The target was a DUF2236 domain-containing protein from Spirochaetota.

Target sequence: MNNDKNKARMQFLLASTGSIFTEADYQALSDHIEVHKYLINQTIPWVITWDDAAFSWMENVFSPIMQVMDQWVVRNAFPTMSLAQLYFAVSEHWYYLLQDHPEITAEAAAKDYAARNGKGLGKLLSKLSMPYRVA

Starting nanobody, numbered sequentially along the chain: QLQLVESGGGLVQAGGSLRLSCTASGSVYPMGWFRQGPGKEREFVASIISGPRIKYYADSVKGRFTISRDNAKNTLYLQMNSLKSEDTAVYYCAAKDKKERRPTFSHWGKGTRVTVSS

Co-folded model of the target and the binder:
């Protein structure tokens, strides 16, 4: 059992993501990082460390999603969801969209999520501003 | 029977830019760029599965090089900016066999030479 390693990883993730997550979110975050680590390992000739996979996740997944959360249109579609809840929803939606649309950006995935699942004017504006055609 | 063909290499002054291309003759997954400088071992440069999310860079090129892929054209790109003399190398396109369990690229192009003059 690596409880000390998990505690250090949890503390690192909570601090590095601007404190939008709590200890209760750690298992879900860990699952996201392990999926990312697995996929990166399919693209390189060595086994990536957890630390390097976490940095890759922060740069390629977490940061792009948080940048979209600053957009008025997406935030207005989910007035009662926390940033943590939005991160999980958008990240998982984006993961599945990439199966069929490998070029889709975090912005497009967030707007697609809002157009399908959002509320009010934010939902309507998200539909109007989507940068891609869904078949 | 998979073939990978690189292009875009050449001579460029330090600080300059080049864009490398690699066209695959069939469906591939994932793809990457490696390079071999004079008297050096071949080293990893960058790799990609899905453009914005699943990609990775060697530390020596991060922030200067951008990998991308046009799946409709089966073409891999490497945009190289702020080139340095230590970027001088033969650049190889590579693809991983989906059935290979080890992190081993099994398909390689013949390479394209990049020379960065000071």
């Amino acid at each position: 059992m690596n409880n000390d390693k998990n505690k250090a990883r949890m503390q690192f993730l909570l601090a590095s993501t601007g404190s939008i997550f709590t200890e209760a979110d750690y298992q879900a975050l860990s699952d996201h990082i392990e999926v990312h680590k697995y996929l990166i390992n399919q693209t390189i000739p060595w086994v990536i460390t957890w630390d390097d996979a976490a940095f890759s996740w922060m740069e390629n997944v977490f940061s792009p999603i948080m940048q979209v959360m600053d957009q008025w249109v997406v935030r207005n579609a989910f007035p009662t969801m926390s940033l943590a809840q939005l991160y999980f929803a958008v990240s998982e939606h984006w993961y599945y969209l990439l199966q069929d649309h490998p070029e889709i950006t975090a912005e497009a995935a967030a707007k697609d999520y809002a157009a399908r699942n959002g509320k009010g004017l934010g939902k309507l504006l998200s539909k109007l501003s989507m940068p891609y055609r869904v078949a | 029977q998979l073939q990978l063909v690189e292009s875009g290499g050449g001579l460029v002054q330090a600080g300059g830019s080049l864009r490398l291309s690699c066209t695959a003759s069939g469906s591939v997954y994932p793809m990457g760029w490696f390079r071999q400088g004079p008297g050096k071992e071949r080293e990893f440069v960058a790799s990609i599965i899905s453009g914005p999310r699943i990609k990775y860079y060697a530390d020596s090129v991060k922030g200067r090089f951008t990998i991308s892929r046009d799946n409709a054209k089966n073409t891999l790109y490497l945009q190289m900016n702020s080139l340095k003399s230590e970027d001088t190398a033969v650049y190889y396109c590579a693809a991983k066999d989906k059935k290979e369990r080890r992190p081993t690229f099994s398909h390689w192009g013949k390479g394209t030479r990049v020379t960065v003059s000071s």

All structures and outcomes here were predicted by computation, and none was checked by experiment.

## Trial 1: P103W

P103W put tryptophan in place of a binder proline that only grazed target N41 and I44. Predicted affinity decreased sharply from that of the starting design. The variant could not be placed reliably on the target, so its contacts were unknown, but the rigid indole may have been too bulky for this edge of the interface.

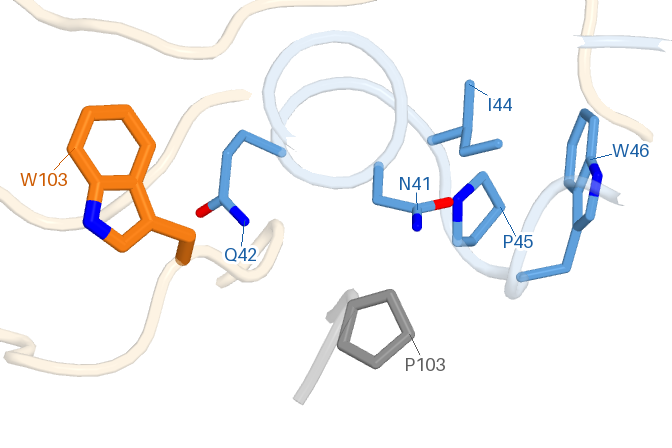
P103W overlaid on the earlier pose, with the old side chain gray, the new one orange and target residues, including N41, I44 and W46, blue. In every panel, a dashed line is a polar contact in that particular model; only those that persist from model to model count as bonds in the text.

## Trial 2: I49L

Binder I49, which rested against target T43, became leucine. The mutation was computed to be favorable, and this design became the incumbent. L49 still met T43, so the contacts did not explain the gain. Moving the side chain's branch away from the backbone may have eased the fit.

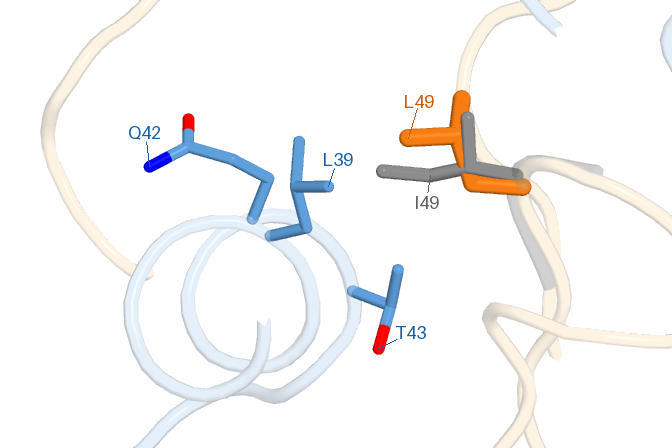
I49L beside target L39, Q42 and T43.

## Trial 3: S47Y/K96H

Two polar binder residues changed together: S47, which hydrogen-bonded to the side chain and backbone of target T43, and K96, which bonded to the backbone of target Q42. Predicted binding was much weaker, and no dependable complex emerged. Tyrosine may have crowded T43, and histidine may have lacked lysine's reach, but neither mutation was tried alone.

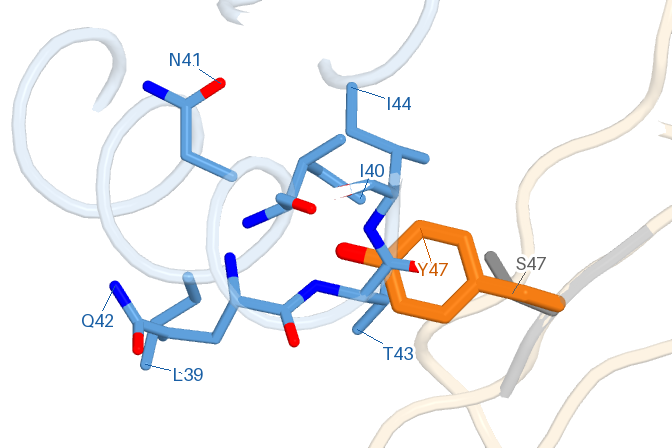
S47Y overlaid on the earlier pose, near target L39 through I44.

## Trial 4: R53G

R53G removed a binder side chain that lay against target V61, W94, Y95 and L98 and hydrogen-bonded to S91, while its backbone bonded to N60. The variant came out far behind in the prediction. Its placement was uncertain, probably because glycine left this largely hydrophobic patch uncovered and loosened the loop.

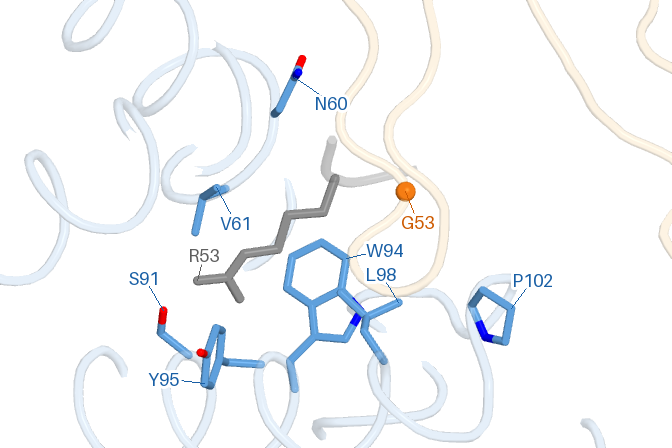
R53G overlaid on the earlier pose, near target V61, S91, W94, Y95 and L98.

## Trial 5: Y56F

Y56F took the hydroxyl from a binder tyrosine that touched target I40, I44, W46, I48 and S56. There was a large decrease in predicted affinity. Phenylalanine kept only I40 and I44, and binder R53 lost its backbone bond to target N60. Although the hydroxyl had no identified hydrogen bond, it may have extended the ring's reach and helped seat it.

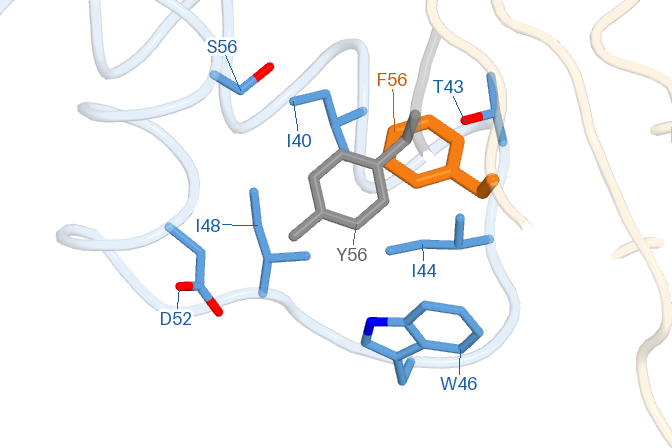
Y56F among target I40, I44, W46, I48 and S56.

## Trial 6: P52F

Binder P52, in contact with target W94, E103 and I104, became phenylalanine. This was computed to be strongly unfavorable, and it gave no trustworthy binding geometry. The loop, as it then stood, may have been unable to accommodate the larger ring.

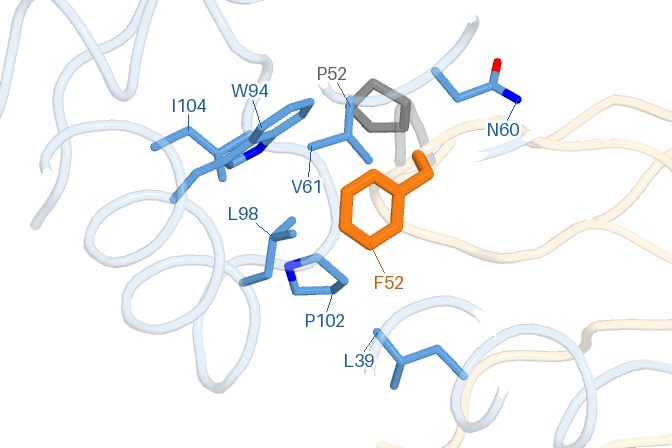
P52F near target L39, V61, W94, L98 and I104.

## Trial 7: Y56H

Histidine replaced binder Y56, whose ring lay among target I40, I44, W46, I48 and S56. Predicted binding became far weaker, with no clear position for the nanobody. A smaller, more polar ring probably suited this greasy surface poorly. Together with Y56F, the result suggested that aromaticity alone was insufficient here.

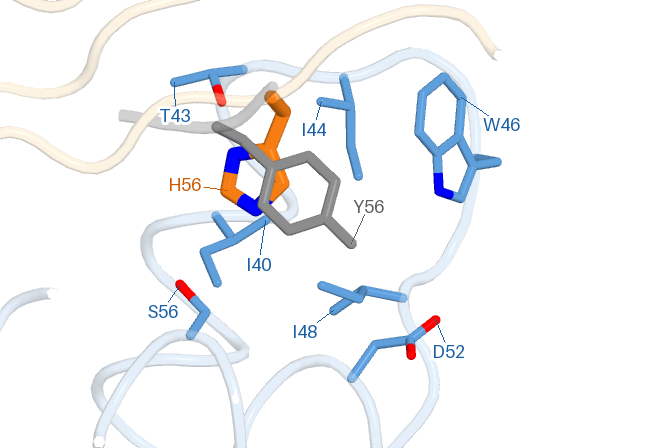
Y56H among target I40, I44, W46, I48 and S56.

## Trial 8: P30S

P30S substituted serine for the binder proline resting on target T43. It came out well behind the incumbent in the prediction. Serine still touched T43, and binder Y29, L49 and I54 gained contacts with target Q42, L39 and H36, respectively. However, binder G51 lost its backbone bond to target P102, and binder R53 lost its hold on target N60 and V61. Proline's rigidity may have helped position the neighboring loop.

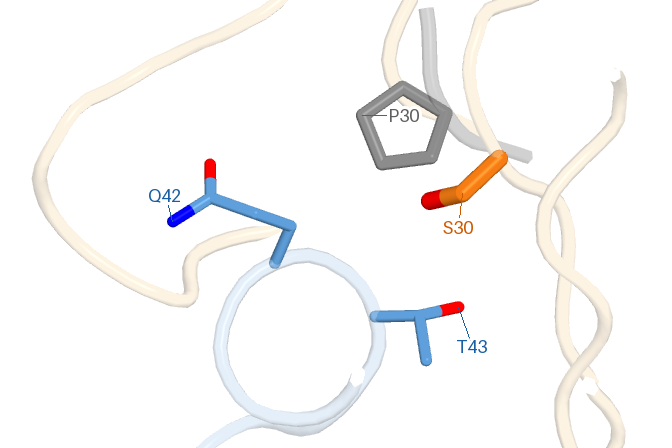
P30S beside target Q42 and T43.

## Trial 9: P103L

Leucine replaced binder P103, which in the incumbent lightly brushed target I44 and P45. Predicted affinity decreased greatly, and the complex could not be modelled with confidence. As with tryptophan, hydrophobic bulk seemed ill suited to this peripheral site.

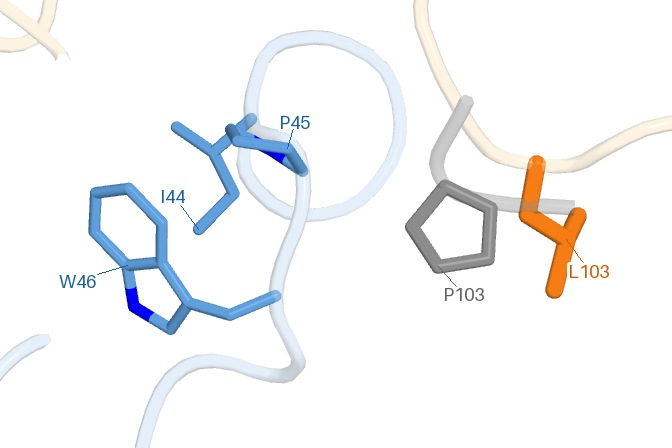
P103L overlaid on the earlier pose, near target I44, P45 and W46.

## Trial 10: P103R

The same binder proline, with its glancing contact with target I44 and P45, became arginine. Predicted binding was stronger, and P103R joined I49L in the incumbent. R103 lay along target P45, W46 and V47, with no salt bridge identified. Unlike leucine or tryptophan, arginine may have offered a flexible stem to that surface while keeping a charged tip in water.

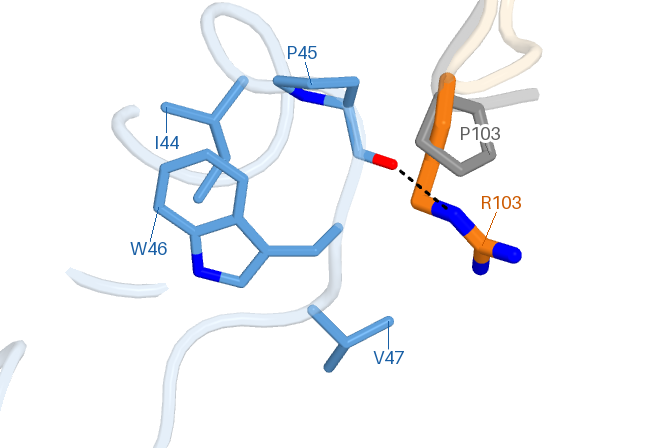
P103R beside target I44, P45, W46 and V47.

## Trial 11: P52F with R103 present

P52F was applied to the new incumbent, where binder P52 touched target W94, E103, I104 and T105. The mutation was again computed to be highly unfavorable, leaving the binding mode unresolved. Arginine on another binder loop evidently did not help accommodate the phenylalanine.

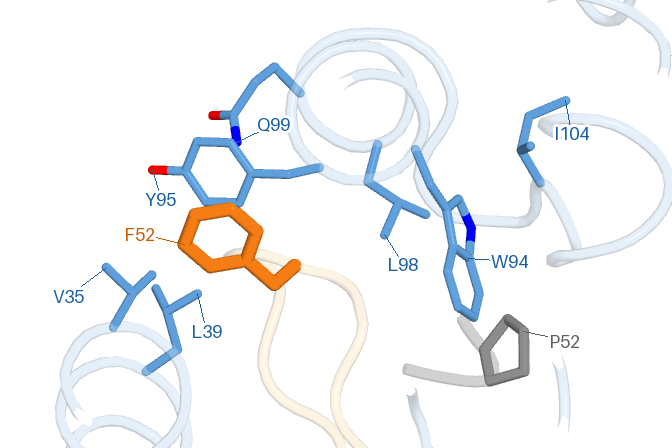
P52F overlaid on the earlier pose, near target L39, W94, Y95, L98 and I104.

## Trial 12: S50I/P52F

This trial changed binder S50, which touched target L98, along with binder P52, which met target W94 and E103 through T105. The pair came out far behind in the prediction. The nanobody shifted, with I50 against target P102 and E103 and F52 against target L39, V61, W94, Y95 and L98. Binder R53 lost its contact with V61 and its bonds involving target N60 and the S91 backbone. Phenylalanine appeared to compete for arginine's site without enough compensation.

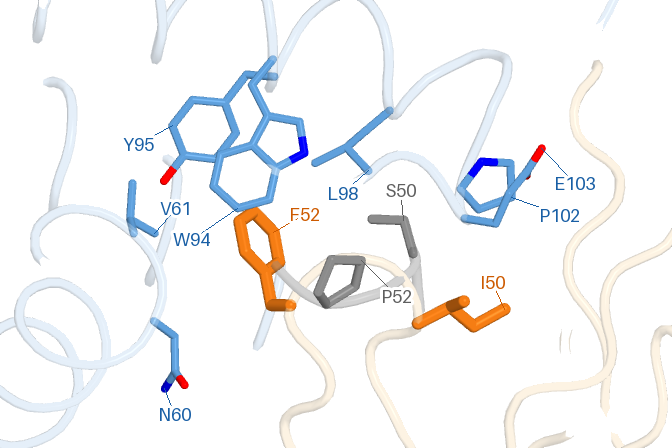
S50I/P52F near target V61, W94, Y95, L98, P102 and E103.

## Trial 13: G51A

G51A added a methyl group to the binder glycine whose backbone hydrogen-bonded to that of target P102. Predicted binding was much weaker, and no reliable arrangement was found. Glycine allows backbone angles that alanine disfavors, and the turn preceding binder P52 may have needed them.

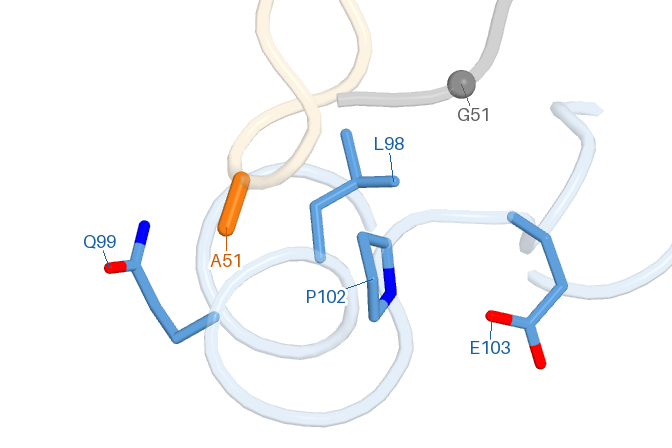
G51A overlaid on the earlier pose, near target L98, Q99, P102 and E103.

## Trial 14: P52F/I54V

Binder P52, against target W94 and E103 through T105, became phenylalanine, while binder I54, against target L39 and I40, was shortened to valine. Predicted affinity decreased, though less severely than with P52F alone. In a shifted complex, F52 reached target V61, S91, W94, Y95 and L98, and V54 met target H36 and N60. Binder L49 gained target L39 and I40, but the losses included the backbone bond between binder G51 and target P102. The rearrangement apparently cost more than the ring's contacts returned.

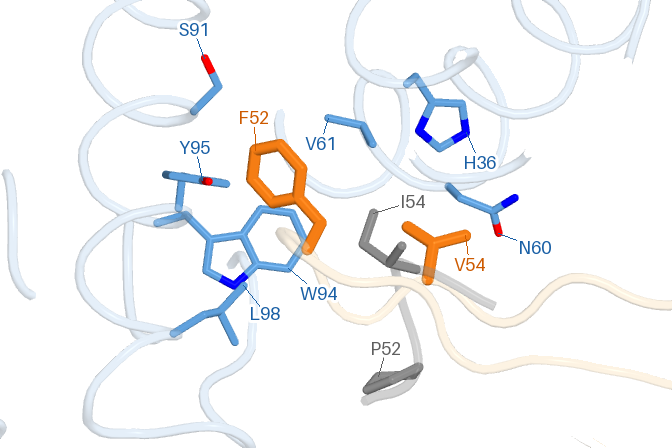
P52F/I54V near target H36, N60, V61, W94 and Y95, with the old binder overlaid on the new pose.

## Trial 15: G51A/P52F

Adjacent binder residues changed together: G51, backbone-bonded to target P102, and P52, which touched target W94 and E103 through T105. The pair came out ahead in the prediction, and both mutations entered the incumbent.

A51 now met target L39, and F52 sat against target V61, S91, W94 and Y95, where binder R53 had been. R53 gained a hydrogen bond to the backbone of target E103, while binder L49 and I54 picked up target L39 and H36, respectively. The P102 bond disappeared, as did the bond from binder S47 to the target T43 backbone and the contacts of binder F34 and S50 with target P45 and L98.

Each mutation alone had been computed to be strongly unfavorable against the same incumbent, so the gain belonged to the combination. Alanine probably favored a loop shape that seated phenylalanine and gave arginine a new partner.

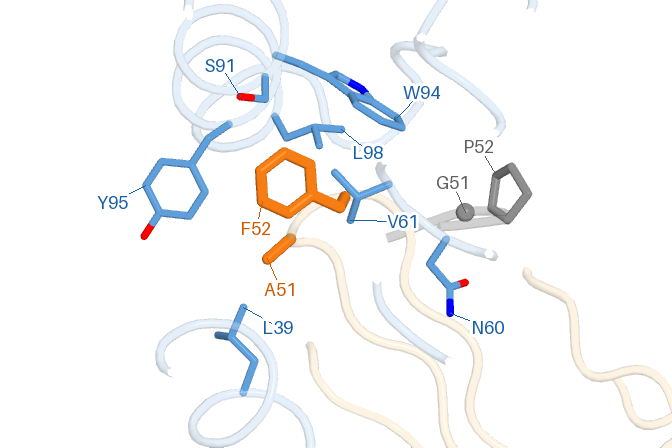
G51A/P52F near target L39, V61, S91, W94 and Y95, with the old binder overlaid on the new pose.

## Trial 16: R53N/R103N

Two binder arginines became asparagine. R53 had touched target W94, L98 and T105 and bonded to the E103 backbone, whereas R103 by now only skimmed target N41, Q42 and T43. Predicted affinity decreased steeply, and the incumbent stayed. N53 bonded to the backbone of target I104, and N103 touched target Q42 and bonded to its backbone. Losing arginine's long reach across W94 and L98 was a plausible cause, although the two mutations' effects could not be separated.

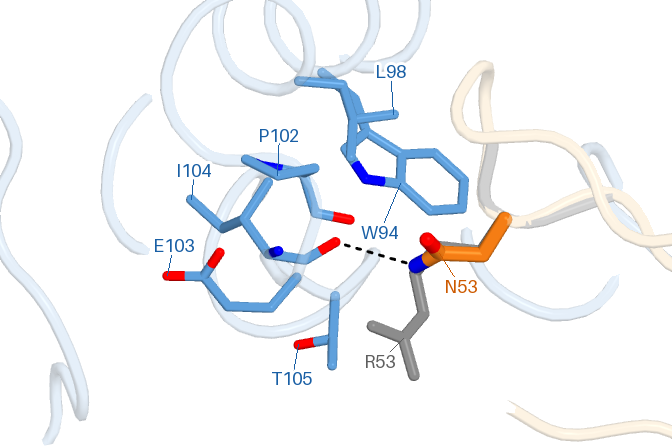
R53N near target W94, L98, E103, I104 and T105.

## The best design and what the target favors

The best design carried I49L/G51A/P52F/P103R, and its predicted binding was far stronger than the starting nanobody's, with a confidently modelled interface.

Final sequence: QLQLVESGGGLVQAGGSLRLSCTASGSVYPMGWFRQGPGKEREFVASILSAFRIKYYADSVKGRFTISRDNAKNTLYLQMNSLKSEDTAVYYCAAKDKKERRRTFSHWGKGTRVTVSS

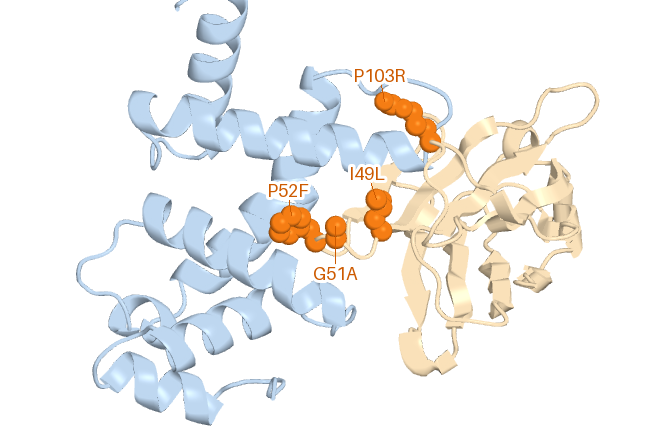
The whole final complex, with the target pale blue, the binder pale orange and the side chains that differ from the start as orange spheres.

Around target Q42 and T43, the predictions favored a close fit from binder P30 and L49, with hydrogen bonds from a small S47 and a long K96, though those two were only changed together. On the hydrophobic surface at target I40, I44 and I48, they favored a full tyrosine at binder position 56. Binder F44 covered target I44 through W46 and binder F105 met T43, but neither was varied.

At target V61, S91, W94 and Y95, the predictions favored phenylalanine at binder position 52, but only with alanine at 51. The best design also kept a long arginine at 53 across target W94 and L98, and isoleucine at 54 against target H36, L39 and I40. At binder position 103, flexible, charged arginine was preferred, although its contacts later faded.

The predictions argued against bulky hydrophobic residues at binder position 103, trimming R53 or Y56, serine at 30, the S47Y/K96H pair, and either G51A or P52F without the other.